# A minibinder against a BolA family transcriptional regulator

The starting design was a 76-residue minibinder that sat edge to edge with a strand of its target, a BolA family transcriptional regulator from Rhodospirillales, and laid its sheet across an adjacent helix.

Target sequence: MPQSRSERMHACLNTCFSPRLMEVVDESALHAGHAGMRESGATGETHYAMMVVSEDFCGTSRVQRSRMVHDALEPEFRRGLHALSLSLRTPEEHALREKAV

Starting binder: SIYDEIIDKLKKYSKSKKLEAYLRDKNGKKYAFILVIGPDGLADKIYLVNLGDDESGFLDLLKQNFPDKVEIFEDN

Predicted complex (target, then binder):
């Protein structure tokens, strides 16, 4: 059975970062005024919002985290992924942001 | 343009925060990381965008919309 891009990215990020917390949300339906059927497979599933909490981000700069995710998901960009909205934090950073509420 | 949605998101999310844009060439394709910098110096949000062949059009939009807030860097 073919996996969706969301399923592939979820599996990939689990393998690459062993995240303590992760969310993946397909935002593709919110744009392009329904430009027809070219938005699925090679035509859809183009925009995602993701949150990843991982120890692997410890000791990394903000741009390094972006590189790490870009490198891990490069095959999806080749398959038509256009844009990601990312929140990338260590568990400690995530905990501090939760307390600041 | 094809980038208007991302610009609109940046306007809404960044508020008064600084932006850093990093331009990356990977396997002959152009990408941008746009980082919304929070008060602790970490990125509150990161947008990773496939620019295709239109890197200059995207850069022009960033400079037009965020002239005093965005710093632009080459990554690699």
């Amino acid at each position: 059975m073919p996996q969706s891009r969301s399923e592939r990215m979820h599996a990939c990020l689990n393998t690459c970062f062993s995240p303590r917390l992760m969310e993946v949300v397909d935002e593709s339906a919110l744009h392009a005024g329904h430009a027809g059927m070219r938005e699925s497979g090679a035509t859809g599933e183009t925009h995602y919002a993701m949150m990843v909490v991982s120890e692997d981000f410890c000791g990394t700069s903000r741009v390094q985290r972006s590189r790490m995710v870009h490198d891990a998901l490069e095959p999806e960009f080749r398959r038509g992924l256009h844009a990601l909205s990312l929140s990338l934090r260590t568990p400690e950073e995530h905990a501090l942001r939760e307390k600041a509420v | 343009s094809i980038y208007d949605e991302i610009i609109d998101k940046l306007k809404k999310y960044s508020k008064s925060k600084k932006l850093e844009a990093y331009l990356r060439d990977k396997n002959g394709k152009k990408y941008a990381f746009i980082l919304v910098i929070g008060p602790d110096g970490l990125a509150d949000k990161i947008y990773l965008v496939n620019l295709g062949d239109d890197e200059s059009g995207f850069l022009d939009l960033l400079k037009q919309n965020f002239p005093d807030k965005v710093e632009i860097f080459e990554d690699n």

On the binder's third strand, I46, L48 and N50 made backbone hydrogen bonds to target L86, L84 and H82. The first two strands covered the target helix running from R62 to F77, with binder R24, Y31 and F33 gathered around target H70. The binder's first helix reached target E27 and H31, while a loop lay near target R62 and R97.

All structures and binding effects described here were computed, and it would take experiments to confirm them. Each design was made by editing the template, meaning the best binder so far, and its edits were kept only if it ranked higher.

## The sheet and its borders

The first design, D40Q with K45E, ranked about level with the template. Binder Q40 gave up the aspartate's salt bridge to target R97, and position 45 only grazed target S85, L86 and S87 with either charge. Binder K9 gained a hydrogen bond to target S85, so the lost bridge may have been either minor or compensated.

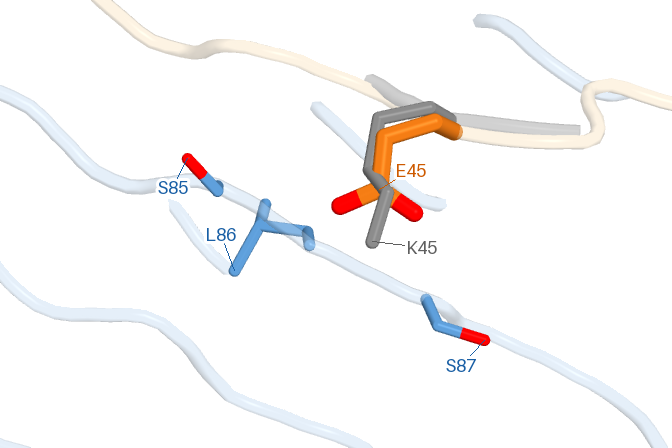
Binder edit K45E beside target S85, L86 and S87, with the old side chain in gray, the new one in orange and target residues in blue. In every panel, a dashed line is a polar contact in that particular model; the discussion ignores those that don't recur across predictions.

Pairing K9T with D75V also left the ranking essentially unchanged. Binder T9 hydrogen-bonded to target H31 in place of the lysine's salt bridge to target E27. Binder V75 lost the ionic link to target R67 but rested against that side chain and target V63. The new contacts may have offset the old ones.

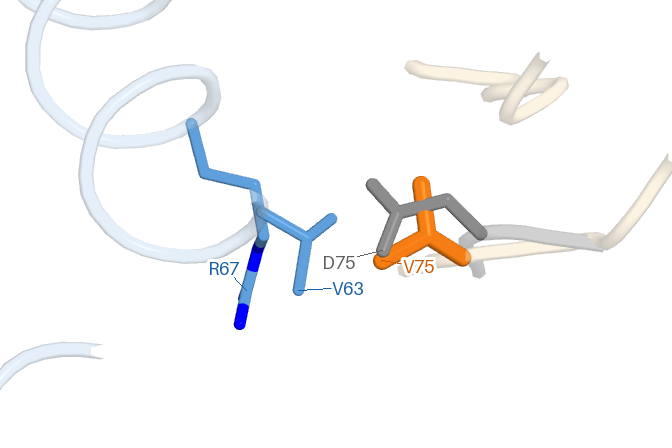
Binder edit D75V with target V63 and R67.

The design carrying Y31L and L48K ranked far lower. In the template, both residues had leaned on target H70 and F77, and L48 also touched target L84. The edited binder could not be placed reliably, leaving no new contacts to interpret. Removing an aromatic ring while putting a charge into a largely nonpolar cluster plausibly disrupted it, though the edits were not tested separately.

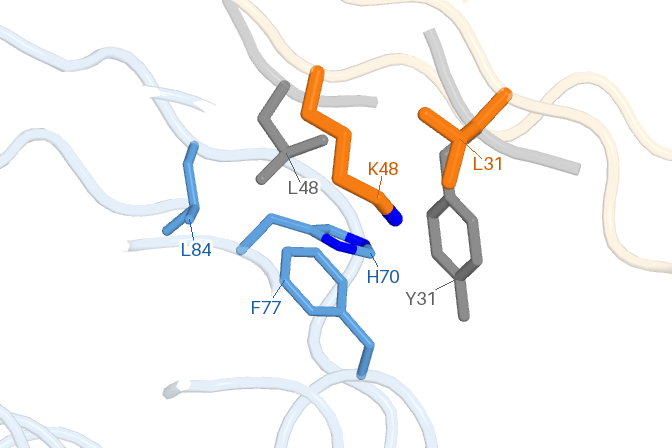
Binder edits L48K and Y31L with target H70, F77 and L84.

E20D and Y22R together were computed to be roughly neutral. The shorter acid at binder position 20 no longer held target R62, while R22 stayed against target V63 as the tyrosine had, presumably through its aliphatic stem. Nearby contacts rearranged, with binder A43 engaging target R62 as binder L35 and I37 let go of it.

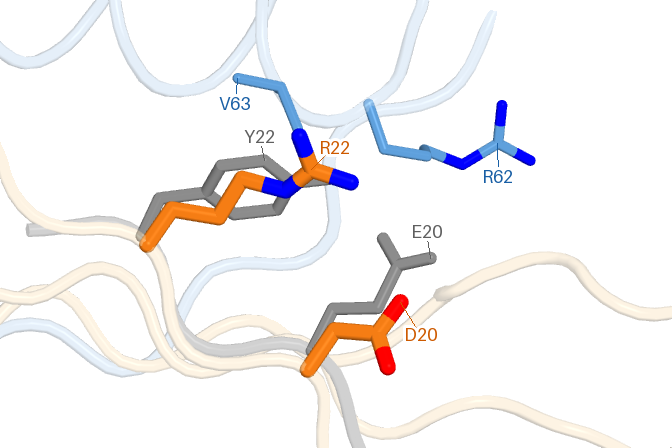
Binder edits Y22R and E20D near target R62 and V63.

G41W with L48F ranked lower than the template. Binder W41 kept the backbone hydrogen bond to target R62 and added nothing. Binder F48 retained the leucine's partners and also reached target S66, V69 and L86. These broader contacts do not explain the drop. The ring may have crowded the site, or the loop may have needed glycine's flexibility.

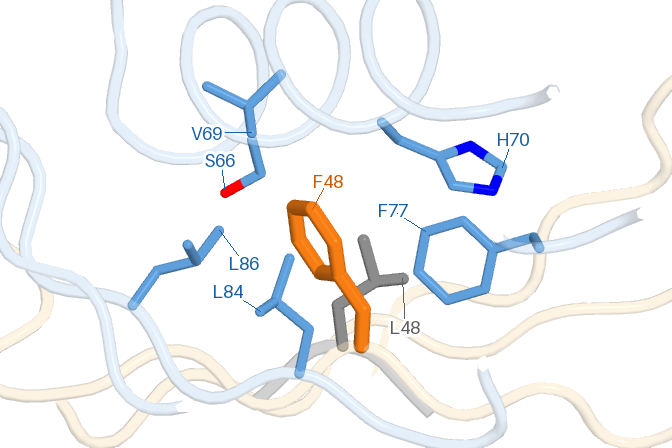
Binder edit L48F among target S66, V69, H70, F77, L84 and L86.

## The target helix and the paired strand

The combination of R24F and L42V was computed to be unfavorable. Binder R24 had lain along target R67, hydrogen-bonded to target H70 and formed a salt bridge with target D71, whereas phenylalanine merely rested against the histidine. Binder V42 still touched target E93 and gained a backbone hydrogen bond to target R97, which made the arginine's lost polar interactions the likelier cause.

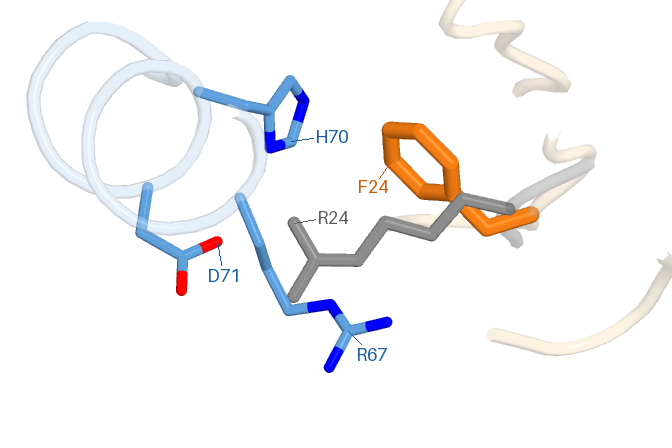
Binder edit R24F facing target R67, H70 and D71.

With I46G and D75W, the ranking hardly moved. Binder G46 lost the side-chain contacts with target L86 and L88 but preserved the backbone hydrogen bond to L86. Binder W75 covered target V63 and R67, and the binder's first helix picked up target H82 and A83. Position 46 seemed to matter mostly for its backbone, unless those gains masked a cost.

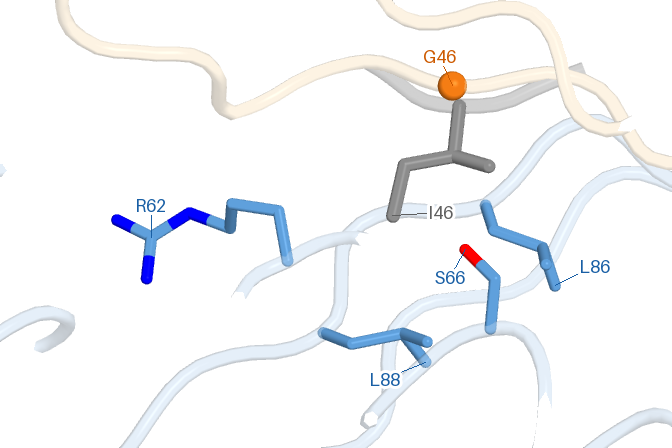
Binder edit I46G with target R62, S66, L86 and L88.

R24L plus L35V was computed to be strongly unfavorable. Binder L24 touched only target H70, with no hydrogen bond or salt bridge, while V35 stayed against target R62. Farther off, binder L42 lost target E93 and binder I46 lost its side-chain contact with target L86. The result again suggested a need for arginine at 24, although the smaller residue at 35 may have deepened the loss.

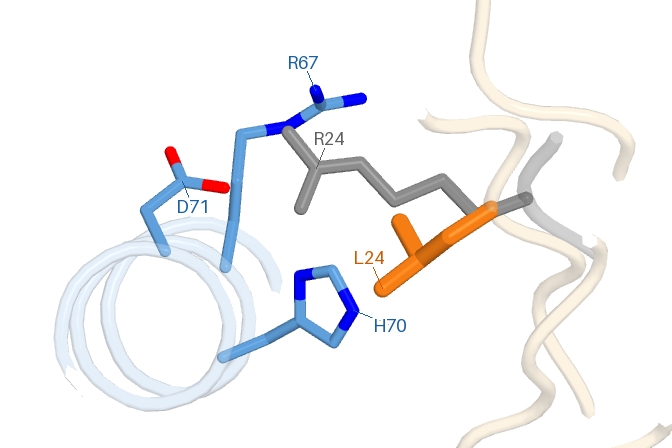
Binder edit R24L beside target R67, H70 and D71.

A design with D40L and K45D ranked on a par with the template. The salt bridge from binder position 40 to target R97 disappeared again, and binder D45 only brushed target L86. As in the first design, binder K9 found target S85. Neither original charge appeared essential.

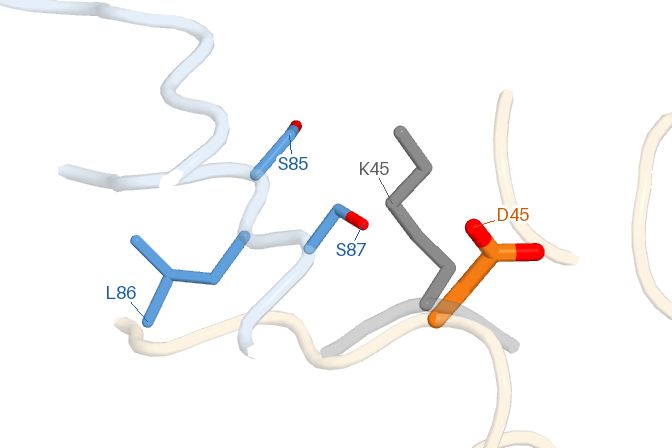
Binder edit K45D alongside target S85, L86 and S87.

Introducing I37Q and I46Y gave a lower-ranking design. Binder Q37 lost the isoleucine's contact with target R62, while Y46 reached that arginine and kept its strand contacts. Binder G41 lost its hydrogen bond to target R62, and binder L42 came away from target E93. The bulky tyrosine may have displaced the loop, but the polar residue at 37 could also have been responsible.

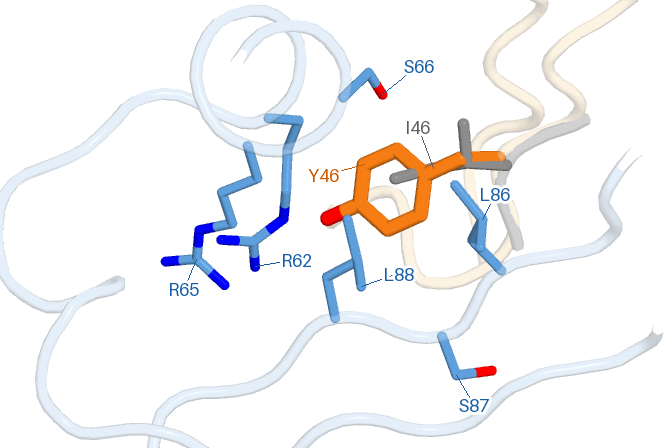
Binder edit I46Y among target R62, R65, S66, L86, S87 and L88.

R24E with L42M likewise ranked lower. Binder M42 touched target E93 just as leucine had. Binder E24 abandoned target H70 and D71 for a salt bridge with target R67, which in turn lost its bridge to binder D75. The glutamate apparently took over an existing partner while putting negative charge near an acidic part of the helix.

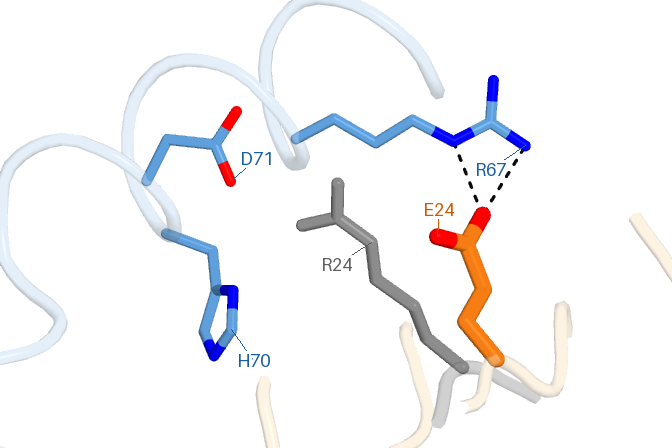
Binder edit R24E with target R67, H70 and D71.

The edits I46T and V49T made no appreciable difference to the ranking. Binder T46 remained paired with target L86 and exchanged contact with target L88 for a hydrogen bond to target S66. Binder T49, like the valine, only skimmed target H82 and A83. Threonine is β-branched like both residues it replaced, which probably helped preserve the strand.

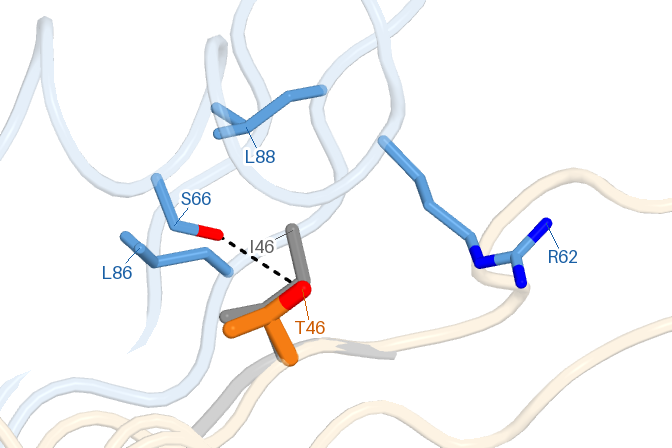
Binder edit I46T near target R62, S66, L86 and L88.

L35H combined with D40P came out about even with the template. Binder H35 kept target R62, added target V63 and hydrogen-bonded to target S66, while P40 had no stable partner. Target R62 lost binder E20, I37 and G41 but gained the backbone of binder V36. This region seemed able to trade contacts with little net effect.

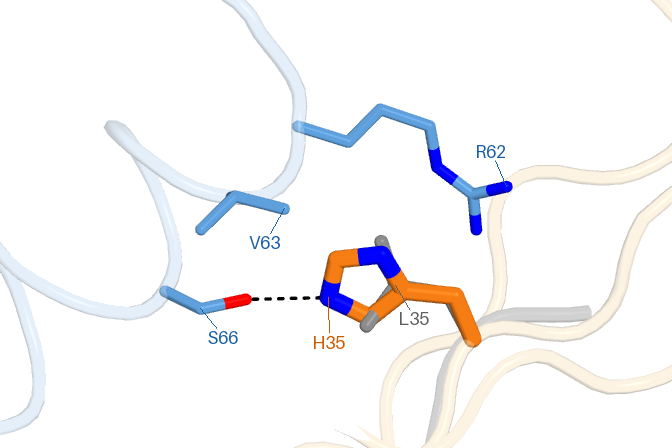
Binder edit L35H with target R62, V63 and S66.

For R24N with N50Q, the computed effect was unfavorable. Binder N24 hydrogen-bonded to target R67 but engaged neither target H70 nor D71, and binder D75 lost its salt bridge. Binder Q50 kept the backbone bond to target H82 while its side chain shifted to target F77. Every replacement of R24 had now accompanied a drop, suggesting that polarity alone could not substitute for its reach and positive charge.

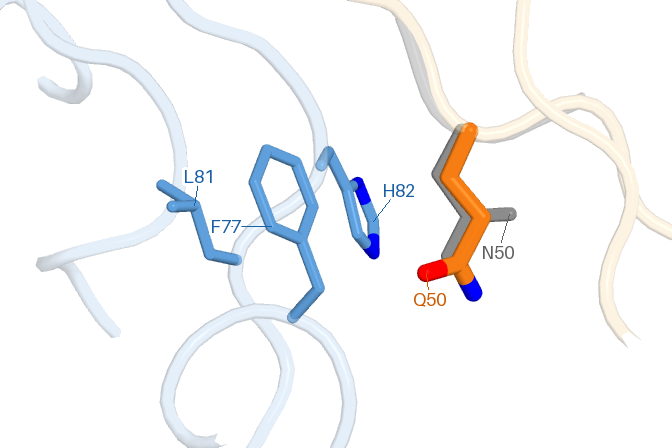
Binder edit N50Q beside target F77, L81 and H82.

## The binder's first helix and the flanks of its third strand

E5K together with G52F ranked higher, and this design became the template. Binder K5 lay against target H31 as the glutamate had. Binder G52 had made no lasting contact, whereas F52 settled against target H82. That added ring contact was the visible gain, but lysine might also have suited the neighborhood of acidic target E27, so neither edit could take sole credit.

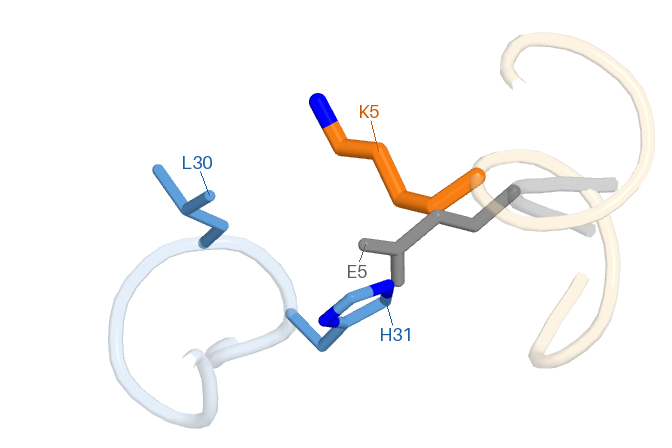
Binder edit E5K next to target L30 and H31.

On this template, D8N and K9L ranked lower. Binder position 8 had no stable target contact before or after, and L9 traded the salt bridge to target E27 for contact with target H31. Threonine had lost the same bridge earlier without an evident penalty, but it had supplied a hydrogen bond. Position 9 may therefore prefer a polar group, although D8N or the changed template could also account for the difference.

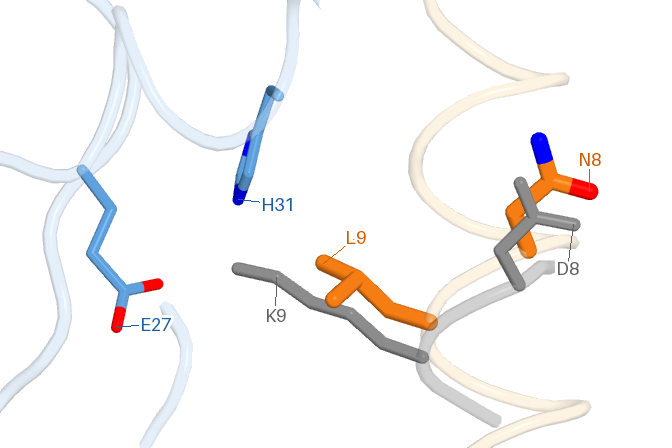
Binder edits K9L and D8N with target E27 and H31.

I6T with N50D was computed to be about neutral. Binder position 6 remained at the fringe of target A83. Binder D50 preserved both the backbone bond and the side-chain contact with target H82, and also touched target F77. Aspartate's close resemblance to asparagine in shape probably let the end of the strand sit as before.

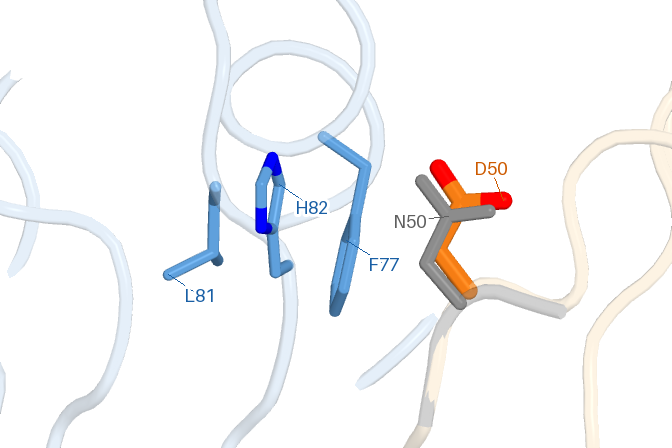
Binder edit N50D near target F77, L81 and H82.

L42K and Y47F were computed to be favorable, and both were kept. Binder K42 lay against target R62, where leucine had touched target E93, and F47 stayed on target S85 without the hydroxyl. Target R62 released binder E20, I37 and G41 and bonded to the backbone of binder A43. Meanwhile binder K5 reached target H47, and binder I6 closed onto target A83. Similar shifts around target R62 had occurred in neutral designs, so closer seating of the first helix may have contributed, but the contacts did not single out either edit.

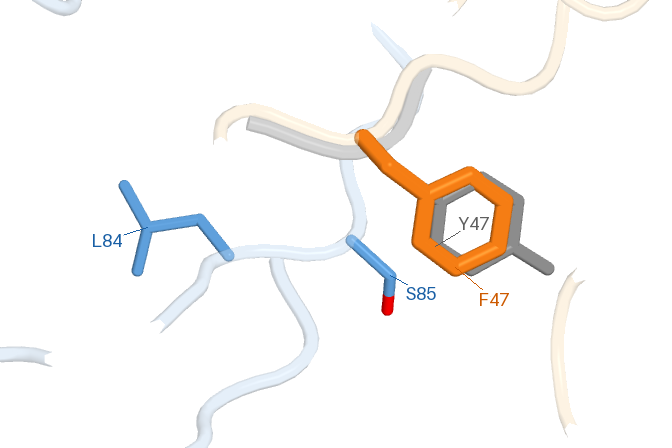
Binder edit Y47F with target L84 and S85.

## The interface as a whole

The best design overall carried E5K, L42K, Y47F and G52F. It ranked higher than the starting design, and its interface was predicted with confidence.

Final binder: SIYDKIIDKLKKYSKSKKLEAYLRDKNGKKYAFILVIGPDGKADKIFLVNLFDDESGFLDLLKQNFPDKVEIFEDN

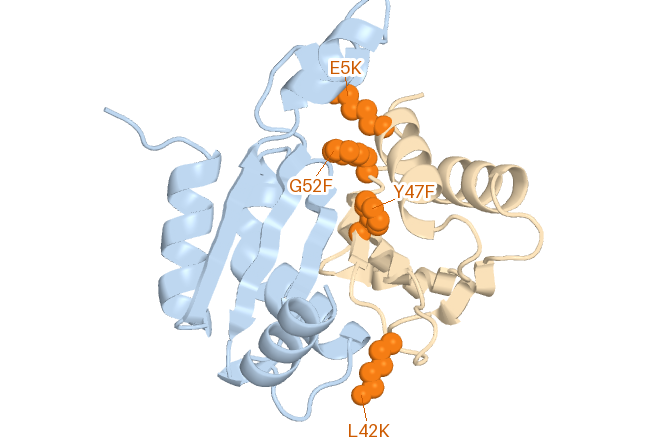
The whole final complex, with the target in pale blue, the binder in pale orange and side chains that differ from the start as orange spheres.

The predictions favored a binder that paired its backbone at positions 46, 48 and 50 with target L86, L84 and H82 while covering the neighboring helix. The clearest side-chain preference was for arginine at binder position 24, spanning target R67, H70 and D71. Designs with aromatic, aliphatic, acidic or short polar replacements all ranked lower. Beside it, binder Y31 and L48 suited the patch at target H70 and F77, and designs with lysine or phenylalanine at 48 were disfavored. Since edits always came in pairs, these assignments remain inferences.

Around that center, the predictions favored binder K5 with F52, touching target H31 and H82, and binder K42 with F47, touching target R62 and S85. They tolerated varied side chains at binder positions 40, 45 and 75, and smaller ones at 46. They argued for keeping a polar residue at 9, avoiding a large aromatic at 46 and, above all, preserving binder R24, Y31 and L48 around target H70.